The starting design was a nanobody that lay against its target, an SH3b domain-containing protein from Streptomyces, using all three CDRs and a little of its framework. Every structure and every effect on binding described here was computed, not measured. Residues are numbered sequentially along each chain, not by an antibody scheme.

Target: MRTPARLVALTSAALLTTGGATLAVAPTASAVSMPSKCQYAWNTPHYAKTTAVVNLRTGPSTSYSSKGNLSKRTRFTHYCIAYPHGKNWAWGKVTSGPNKGKRGWVYYKYLTL

Starting nanobody: QVQLQESGGGLVQPGGSLRLSCAASGFKIGETEMYWVRQAPEKGLEWVSTIMRGYHITYYKESVKGRFTVSRDNAKNTLYLQMNSLKPEDAAQYYCATDDPDDGDGDIRYRGQGTQVTVSS

A model of the two together, with the target as the first chain:
Amino acid sequence: MRTPARLVALTSAALLTTGGATLAVAPTASAVSMPSKCQYAWNTPHYAKTTAVVNLRTGPSTSYSSKGNLSKRTRFTHYCIAYPHGKNWAWGKVTSGPNKGKRGWVYYKYLTL
Amino acid sequence: QVQLQESGGGLVQPGGSLRLSCAASGFKIGETEMYWVRQAPEKGLEWVSTIMRGYHITYYKESVKGRFTVSRDNAKNTLYLQMNSLKPEDAAQYYCATDDPDDGDGDIRYRGQGTQVTVSS
Repeated sequence: MRTPARLVALTSAALLTTGGATLAVAPTASAVSMPSKCQYAWNTPHYAKTTAVVNLRTGPSTSYSSKGNLSKRTRFTHYCIAYPHGKNWAWGKVTSGPNKGKRGWVYYKYLTL
Repeated sequence: QVQLQESGGGLVQPGGSLRLSCAASGFKIGETEMYWVRQAPEKGLEWVSTIMRGYHITYYKESVKGRFTVSRDNAKNTLYLQMNSLKPEDAAQYYCATDDPDDGDGDIRYRGQGTQVTVSS
């Protein structure tokens, strides 16, 4: 059971327990569980490739650990962004190359549109 | 080669409005992420607003959200900041800016000379 921590139980009833109803638990835009650091979620997956060798990070800044390097032209599907210091980081899943299947944050500047 | 030139600053009363312009050359602003940042005396650079590359999605520092609007005109290669309901705490030197290839640590490398916004008390 995943919850929005706050009980926007204002919606309450026979719906899901927290977050004020089923609305909070329905990931209609994506089948992917998004990290809490997401600040803007896409309504559909965005398919991109890296434009440089980049770190796949555990969070949306260079202060977070790297999970590995992605070679140039690595396919990356992203679902949300965060901009904790005004610069965009995309969260998603690597879909090609040695890091295929890994999830993490990539600096948005280095993703194709 | 990248050049940015801000203009449109001035003196306004609290509650007033200003529109800043940033003329860019040496790159296309529609293909880069653009920022407005500001600096008050003896303070570091403060992020104000971002316009996302490739989209009409804009982000704002919480304290200016609803009062400031960033936009761009790709044909004129110009970035704008419409500032409404100005407060004394908005007084600062304002810069438009873009990333460089090496600023993964969040530092802004390319910015103009700035334009001063002064809000009289």

The binder's Glu33, Tyr35, Trp47, Thr50 and Tyr59 gathered around the target loop running from Tyr83 to Asn88. In CDR2, Met52, Tyr55 and Ile57 covered a largely aromatic patch around target Trp42, while Arg53 hydrogen-bonded to the target backbone at Tyr108 and Leu111. The acidic CDR3 met the target's Lys87, Tyr107 and Lys109, often through its own backbone.

As a result of D107E in CDR3, predicted affinity held about level. The binder's Asp107 had hydrogen-bonded to target Lys87 through its backbone, whereas the glutamate only grazed that lysine. The longer side chain apparently found nothing useful to reach, and the starting design was retained.

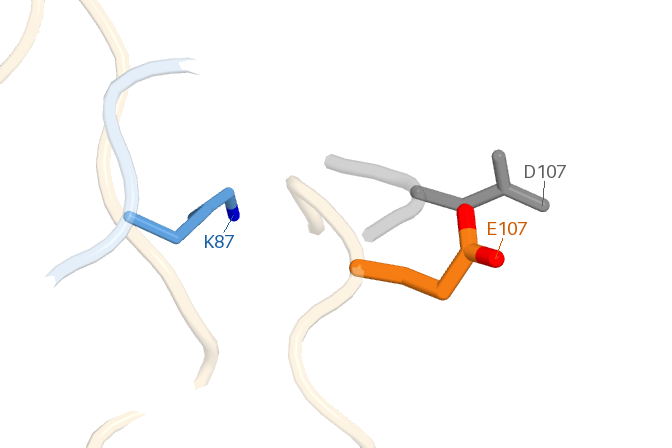
D107E beside target Lys87, with the old side chain in gray, the new one in orange and the target in blue. The close-ups each come from a single predicted structure, whose polar contacts are dashed; a bond that most other predictions lack is treated as absent in the text.

The combination of E33S, R53L and Y55N, compared with the starting design, was predicted to reduce affinity. Glu33 had hydrogen-bonded to target Asn88, Arg53 to the target backbone, and Tyr55 had rested on target Trp42 and His46. The design could not be placed reliably, so the loss could not be assigned to any one of these shorter replacements.

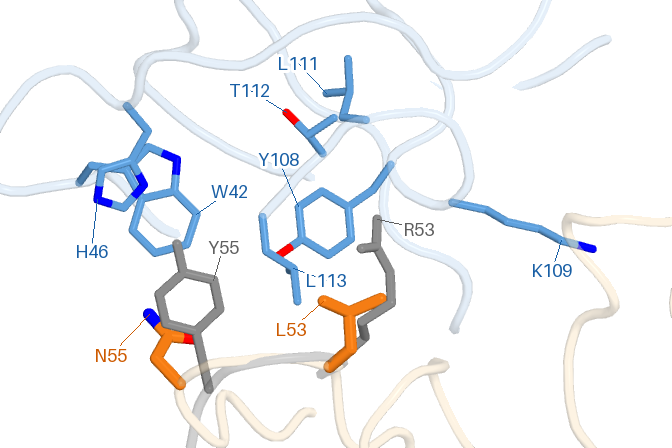
R53L and Y55N laid onto the earlier pose, near target Trp42, His46, Tyr108, Leu111 and Leu113.

Upon the changes E33N and G106W, the complex was predicted to form less readily. No dependable pose emerged. Asparagine may have been too short to preserve Glu33's hold on target Asn88, or tryptophan may have disturbed CDR3 where the backbone of Gly106 had bonded to target Lys87.

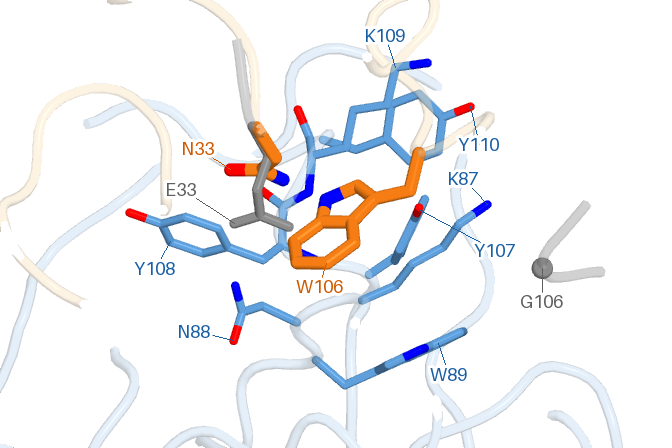
G106W and E33N laid onto the earlier pose, with target Lys87, Asn88, Trp89 and Tyr107 to Tyr110.

As a result of E33F, Y55I and P101E, computed affinity decreased. A phenylalanine side chain cannot make Glu33's hydrogen bonds, and isoleucine lacks the ring that Tyr55 had set against target Trp42. Pro101 had only brushed target Lys109 and Tyr110, though it may have shaped CDR3. The new pose was too uncertain to separate these possibilities.

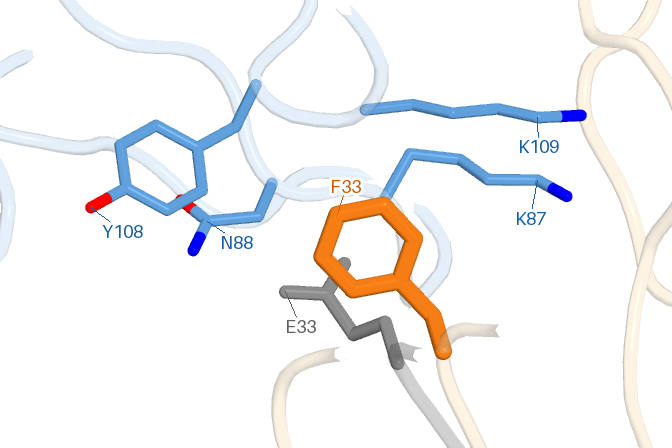
E33F with target Lys87, Asn88, Tyr108 and Lys109.

D105E, compared with the starting design, was predicted to enhance affinity. Asp105 in CDR3 had scarcely reached target Thr62. Glu105 formed a salt bridge with the target's Arg57, hydrogen-bonded to its Asn55 and lay against its Thr62, Trp89 and Tyr107. One extra methylene seemed to deliver the same charge to a site that could pair with it. This became the best design so far.

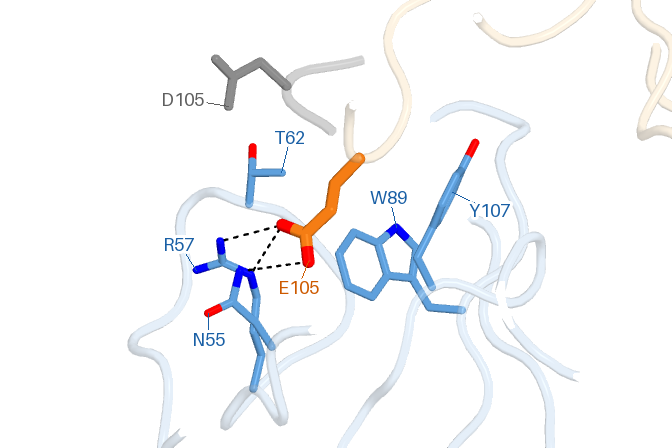
D105E, with the old binder laid onto the new pose, among target Asn55, Arg57, Thr62, Trp89 and Tyr107.

Upon the change Y55A, the complex was expected to form far less readily. In the best design so far, the binder's Tyr55 leaned on target Trp42 and hydrogen-bonded to His46. Alanine offered neither ring nor hydroxyl, and the design had no convincing placement. Because it was made alone, this change pointed directly to the importance of the tyrosine.

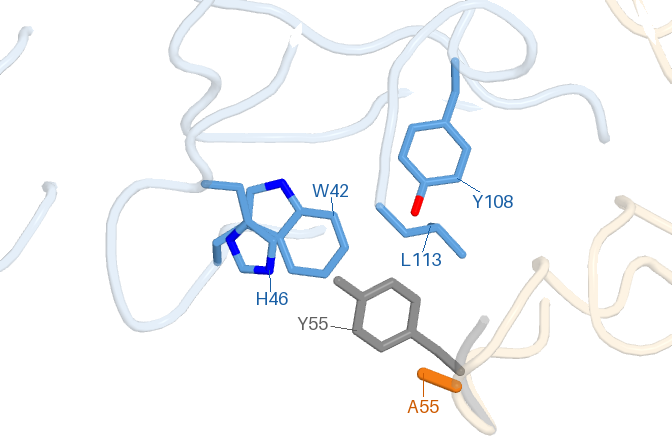
Y55A laid onto the earlier pose, near target Trp42, His46, Tyr108 and Leu113.

After D100A, predicted affinity stayed much the same. Alanine kept the backbone hydrogen bond that Asp100 had made to target Lys109, which suggested that the acidic side chain added little despite the nearby lysine. The change was not carried forward.

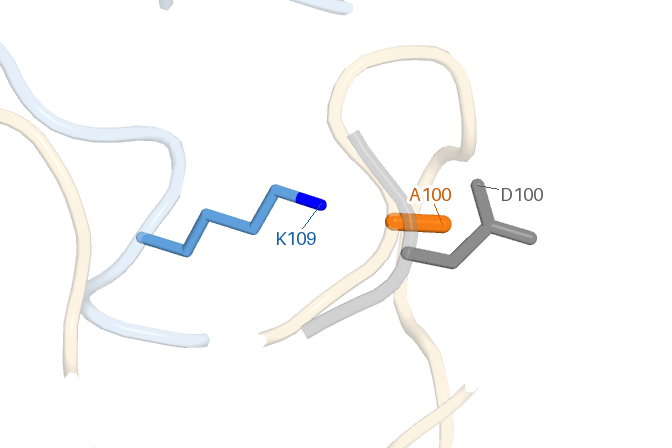
D100A beside target Lys109.

Y35F, P101E and R109Y together, compared with the best design so far, were predicted to enhance affinity greatly. Phe35 lay against target Lys87 as the tyrosine had, and Glu101 remained as peripheral as the proline. The binder's Arg109 had lacked a steady partner, but Tyr109 settled against Lys87, and the backbone of neighboring binder Ile108 gained a hydrogen bond to that lysine. Trading a positive charge for an aromatic ring beside a lysine was a plausible source of the gain, although no design isolated it. All three changes were kept.

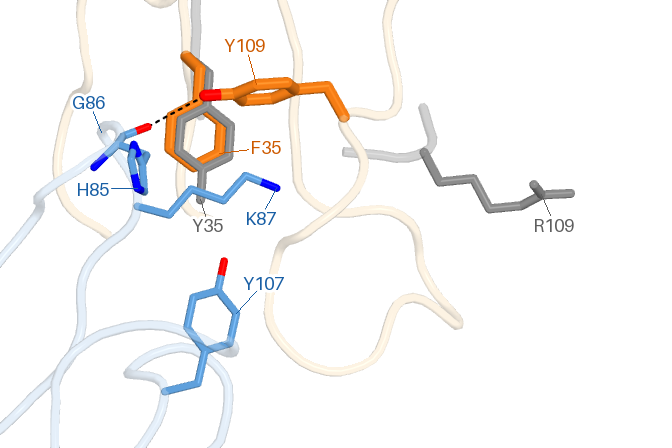
Y35F and R109Y with target His85, Gly86, Lys87 and Tyr107.

As a result of D99I, computed affinity fell sharply. The binder's Asp99 had formed a salt bridge with target Lys87 and a hydrogen bond with target Tyr107. An isoleucine side chain could supply neither, and no trustworthy pose was found. This spot, flanked by target lysines, appeared poorly suited to a branched hydrocarbon.

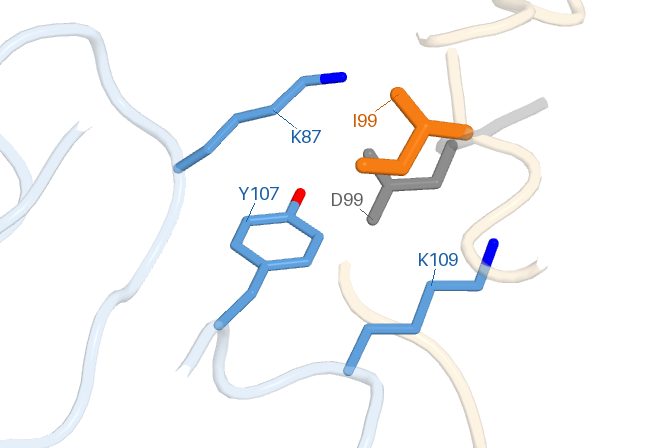
D99I laid onto the earlier pose, among target Lys87, Tyr107 and Lys109.

D100R with D107E, compared with the best design so far, was predicted to enhance affinity. Arg100 kept the backbone bond to target Lys109, while Glu107 gave up the hydrogen bond that Asp107 had by then made to target Thr62. Elsewhere, the backbones of binder Asp99 and Asp102 gained bonds to Lys109, and Asp99 lost its salt bridge. The changed residues' own contacts did not explain the gain, which may have come from CDR3 settling differently. Both changes were carried forward.

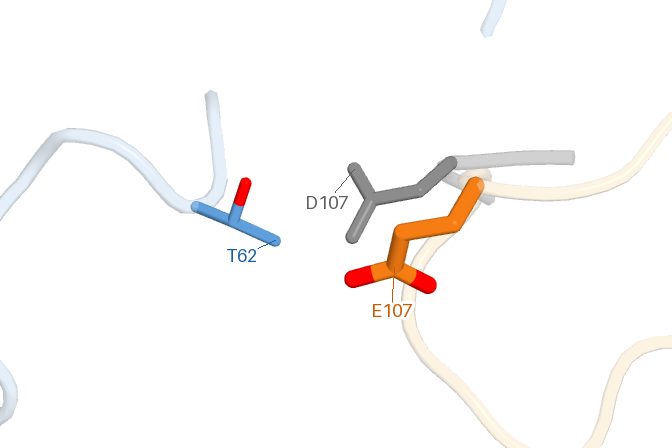
D107E beside target Thr62.

Upon the changes R53V, Y55I and E101W, the modelled complex formed far less readily. Valine could not reproduce Arg53's bonds to the target backbone, nor isoleucine Tyr55's bond to target His46, whereas Glu101 had little contact to lose. The CDR2 changes were thus the likelier cause, but there was no reliable pose to support that reading.

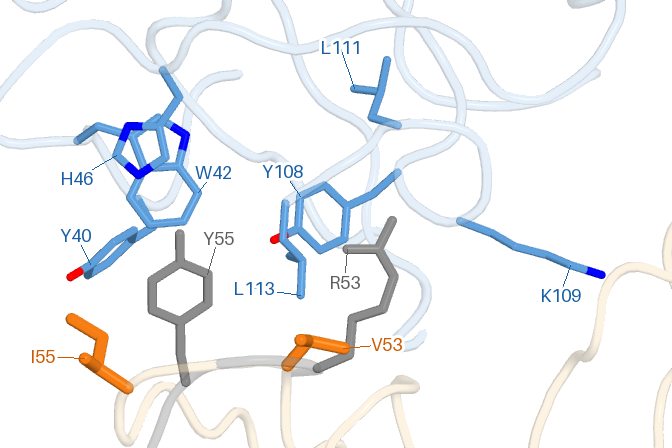
R53V and Y55I laid onto the earlier pose, near target Tyr40, Trp42, His46, Tyr108 and Leu113.

As a result of E33V, D103T and E107D, predicted affinity dropped steeply. Valine removed the carboxylate with which Glu33 had engaged target Asn88. Threonine put a branched side chain where the backbone of Asp103 had bonded to target Tyr110, and E107D undid an accepted change. The binder's position became uncertain, leaving each change's share unresolved.

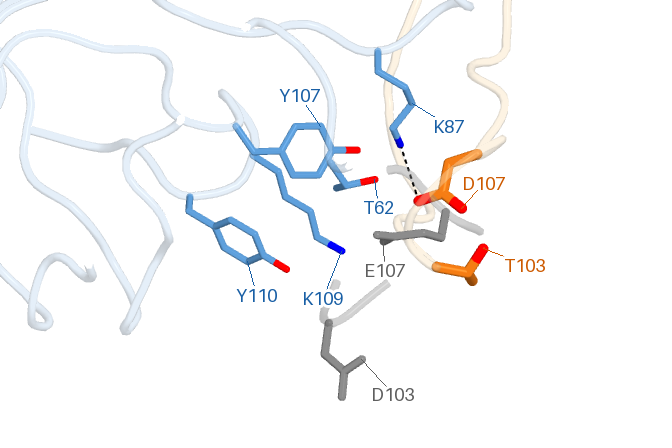
E107D and D103T with target Thr62, Lys87, Tyr107, Lys109 and Tyr110.

E105F, compared with the best design so far, was predicted to reduce affinity severely. Phenylalanine lost the glutamate's bonds to target Arg57 and Asn55 and merely skimmed Thr62. The binder's backbone from Asp102 to Gly104 also lost bonds to target Lys109 and Tyr110. Although aromatic residues lined the site, it seemed to call for a carboxylate, which may also have steadied the adjoining loop.

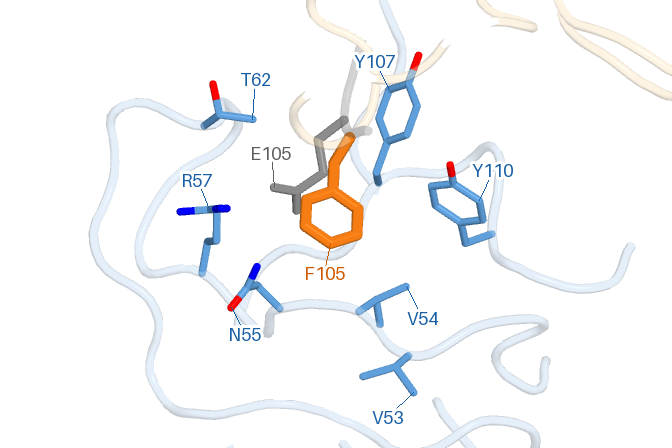
E105F with target Asn55, Arg57, Thr62, Tyr107 and Tyr110.

Upon the reversion E105D, the complex was predicted to form less readily. Aspartate now managed the salt bridge with target Arg57, but missed the hydrogen bond to Asn55 and the contact with Tyr107. The penalty was milder than for phenylalanine, suggesting that charge supplied part of Glu105's benefit and reach the rest.

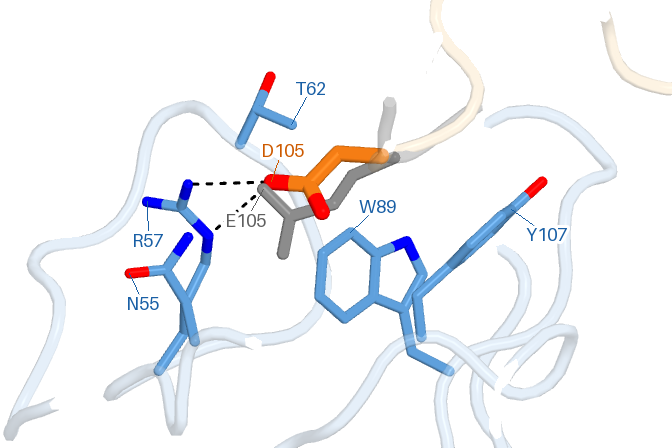
E105D among target Asn55, Arg57, Thr62, Trp89 and Tyr107.

As a result of F35W and R100W, computed affinity decreased greatly. Both tryptophans found partners, Trp35 bonding to the backbone of target Gly86 and Trp100 to that of His85. However, binder residues 100, 102 and 103 lost backbone bonds to target Lys109 or Tyr110. The bulky rings may have won their contacts at the expense of CDR3's overall fit.

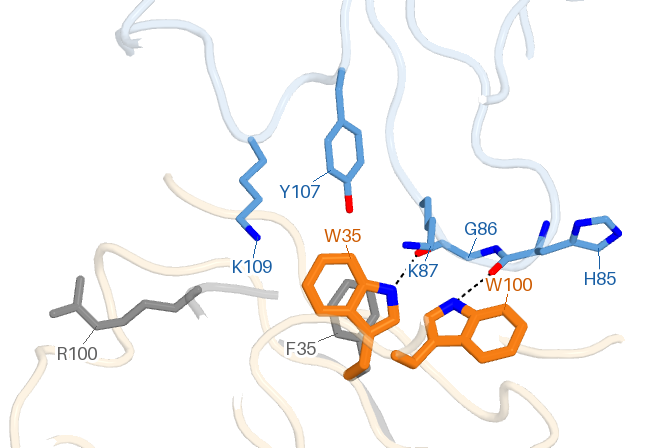
F35W and R100W with target His85, Gly86, Lys87, Tyr107 and Lys109.

F35Y, R53H and Y55I, compared with the best design so far, were predicted to weaken binding greatly. Tyr35 touched target Gly86 and Lys87, His53 still met Tyr108 and Leu113, and Ile55 still met Trp42. Gone were the hydrogen bonds of Arg53 and Tyr55, along with some from the CDR3 backbone to target Lys109. Packing alone seemed insufficient in CDR2, though the changes were not tested separately.

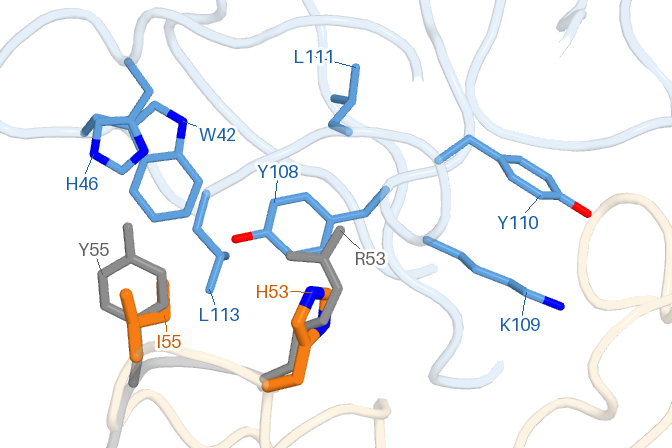
R53H and Y55I with target Trp42, His46, Tyr108, Leu111 and Leu113.

Upon the changes R53L and D99S, the complex was expected to form much less readily. Leucine lacked Arg53's hydrogen-bond donors, and serine lacked the charge and reach of Asp99, which had bonded to target Tyr107. With no credible pose to inspect, either or both could have been responsible.

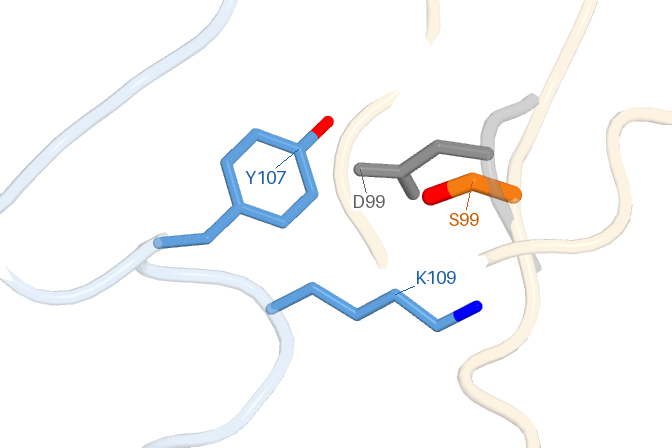
D99S laid onto the earlier pose, beside target Tyr107 and Lys109.

As a result of R53H and Y109L, predicted affinity again fell steeply. His53 touched target Leu113 but no longer held Tyr108 or Leu111. The binder's Leu109 stayed against target Lys87, without the tyrosine's hydrogen bond to the backbone of His85. Each position kept some packing and lost its polar attachment, and both losses may have mattered.

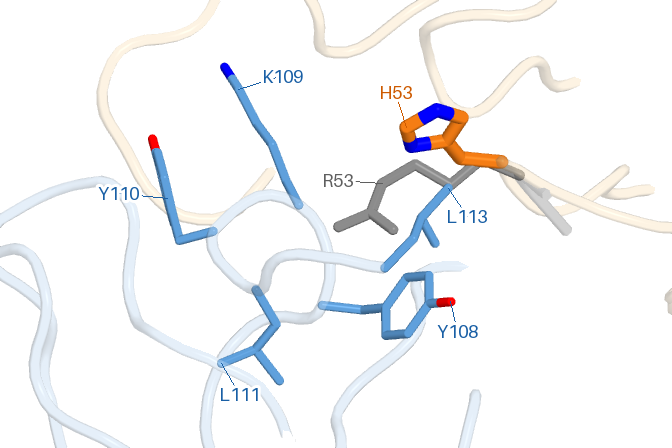
R53H with target Tyr108 to Leu111 and Leu113.

The best design overall carried Y35F, D100R, P101E, D105E, D107E and R109Y. It had a confidently modelled interface and was predicted to bind far better than the starting nanobody.

Final nanobody: QVQLQESGGGLVQPGGSLRLSCAASGFKIGETEMFWVRQAPEKGLEWVSTIMRGYHITYYKESVKGRFTVSRDNAKNTLYLQMNSLKPEDAAQYYCATDREDDGEGEIYYRGQGTQVTVSS

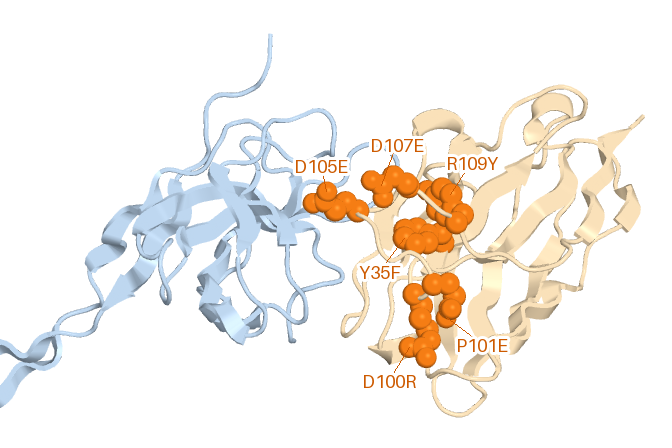
The whole final complex, with the target in pale blue, the binder in pale orange and the side chains that differ from the start as orange spheres.

For this target, the predictions favored side chains that combine packing with a well-placed polar group. The clearest cases, each tested alone, were the binder's Glu105, long enough to engage both target Arg57 and Asn55; its Tyr55, against target Trp42 and His46; and its Asp99, bonded to target Tyr107. Combined changes also supported Arg53 for the target backbone at Tyr108 and Leu111, Glu33 for target Asn88, and the rings of Phe35 and Tyr109 beside target Lys87. The binder's Trp47, Thr50, Met52, Ile57 and Tyr59 also lined the interface but were never varied.

The predictions likewise favored a CDR3 whose backbone could follow target Lys109 and Tyr110. Side-chain identity mattered less at binder position 100, which accepted aspartate, alanine or arginine. They disfavored shortening Glu105, trimming Tyr55, exchanging the polar anchors for hydrocarbon, and introducing tryptophans at binder positions 35 and 100 together, even though those rings made new contacts.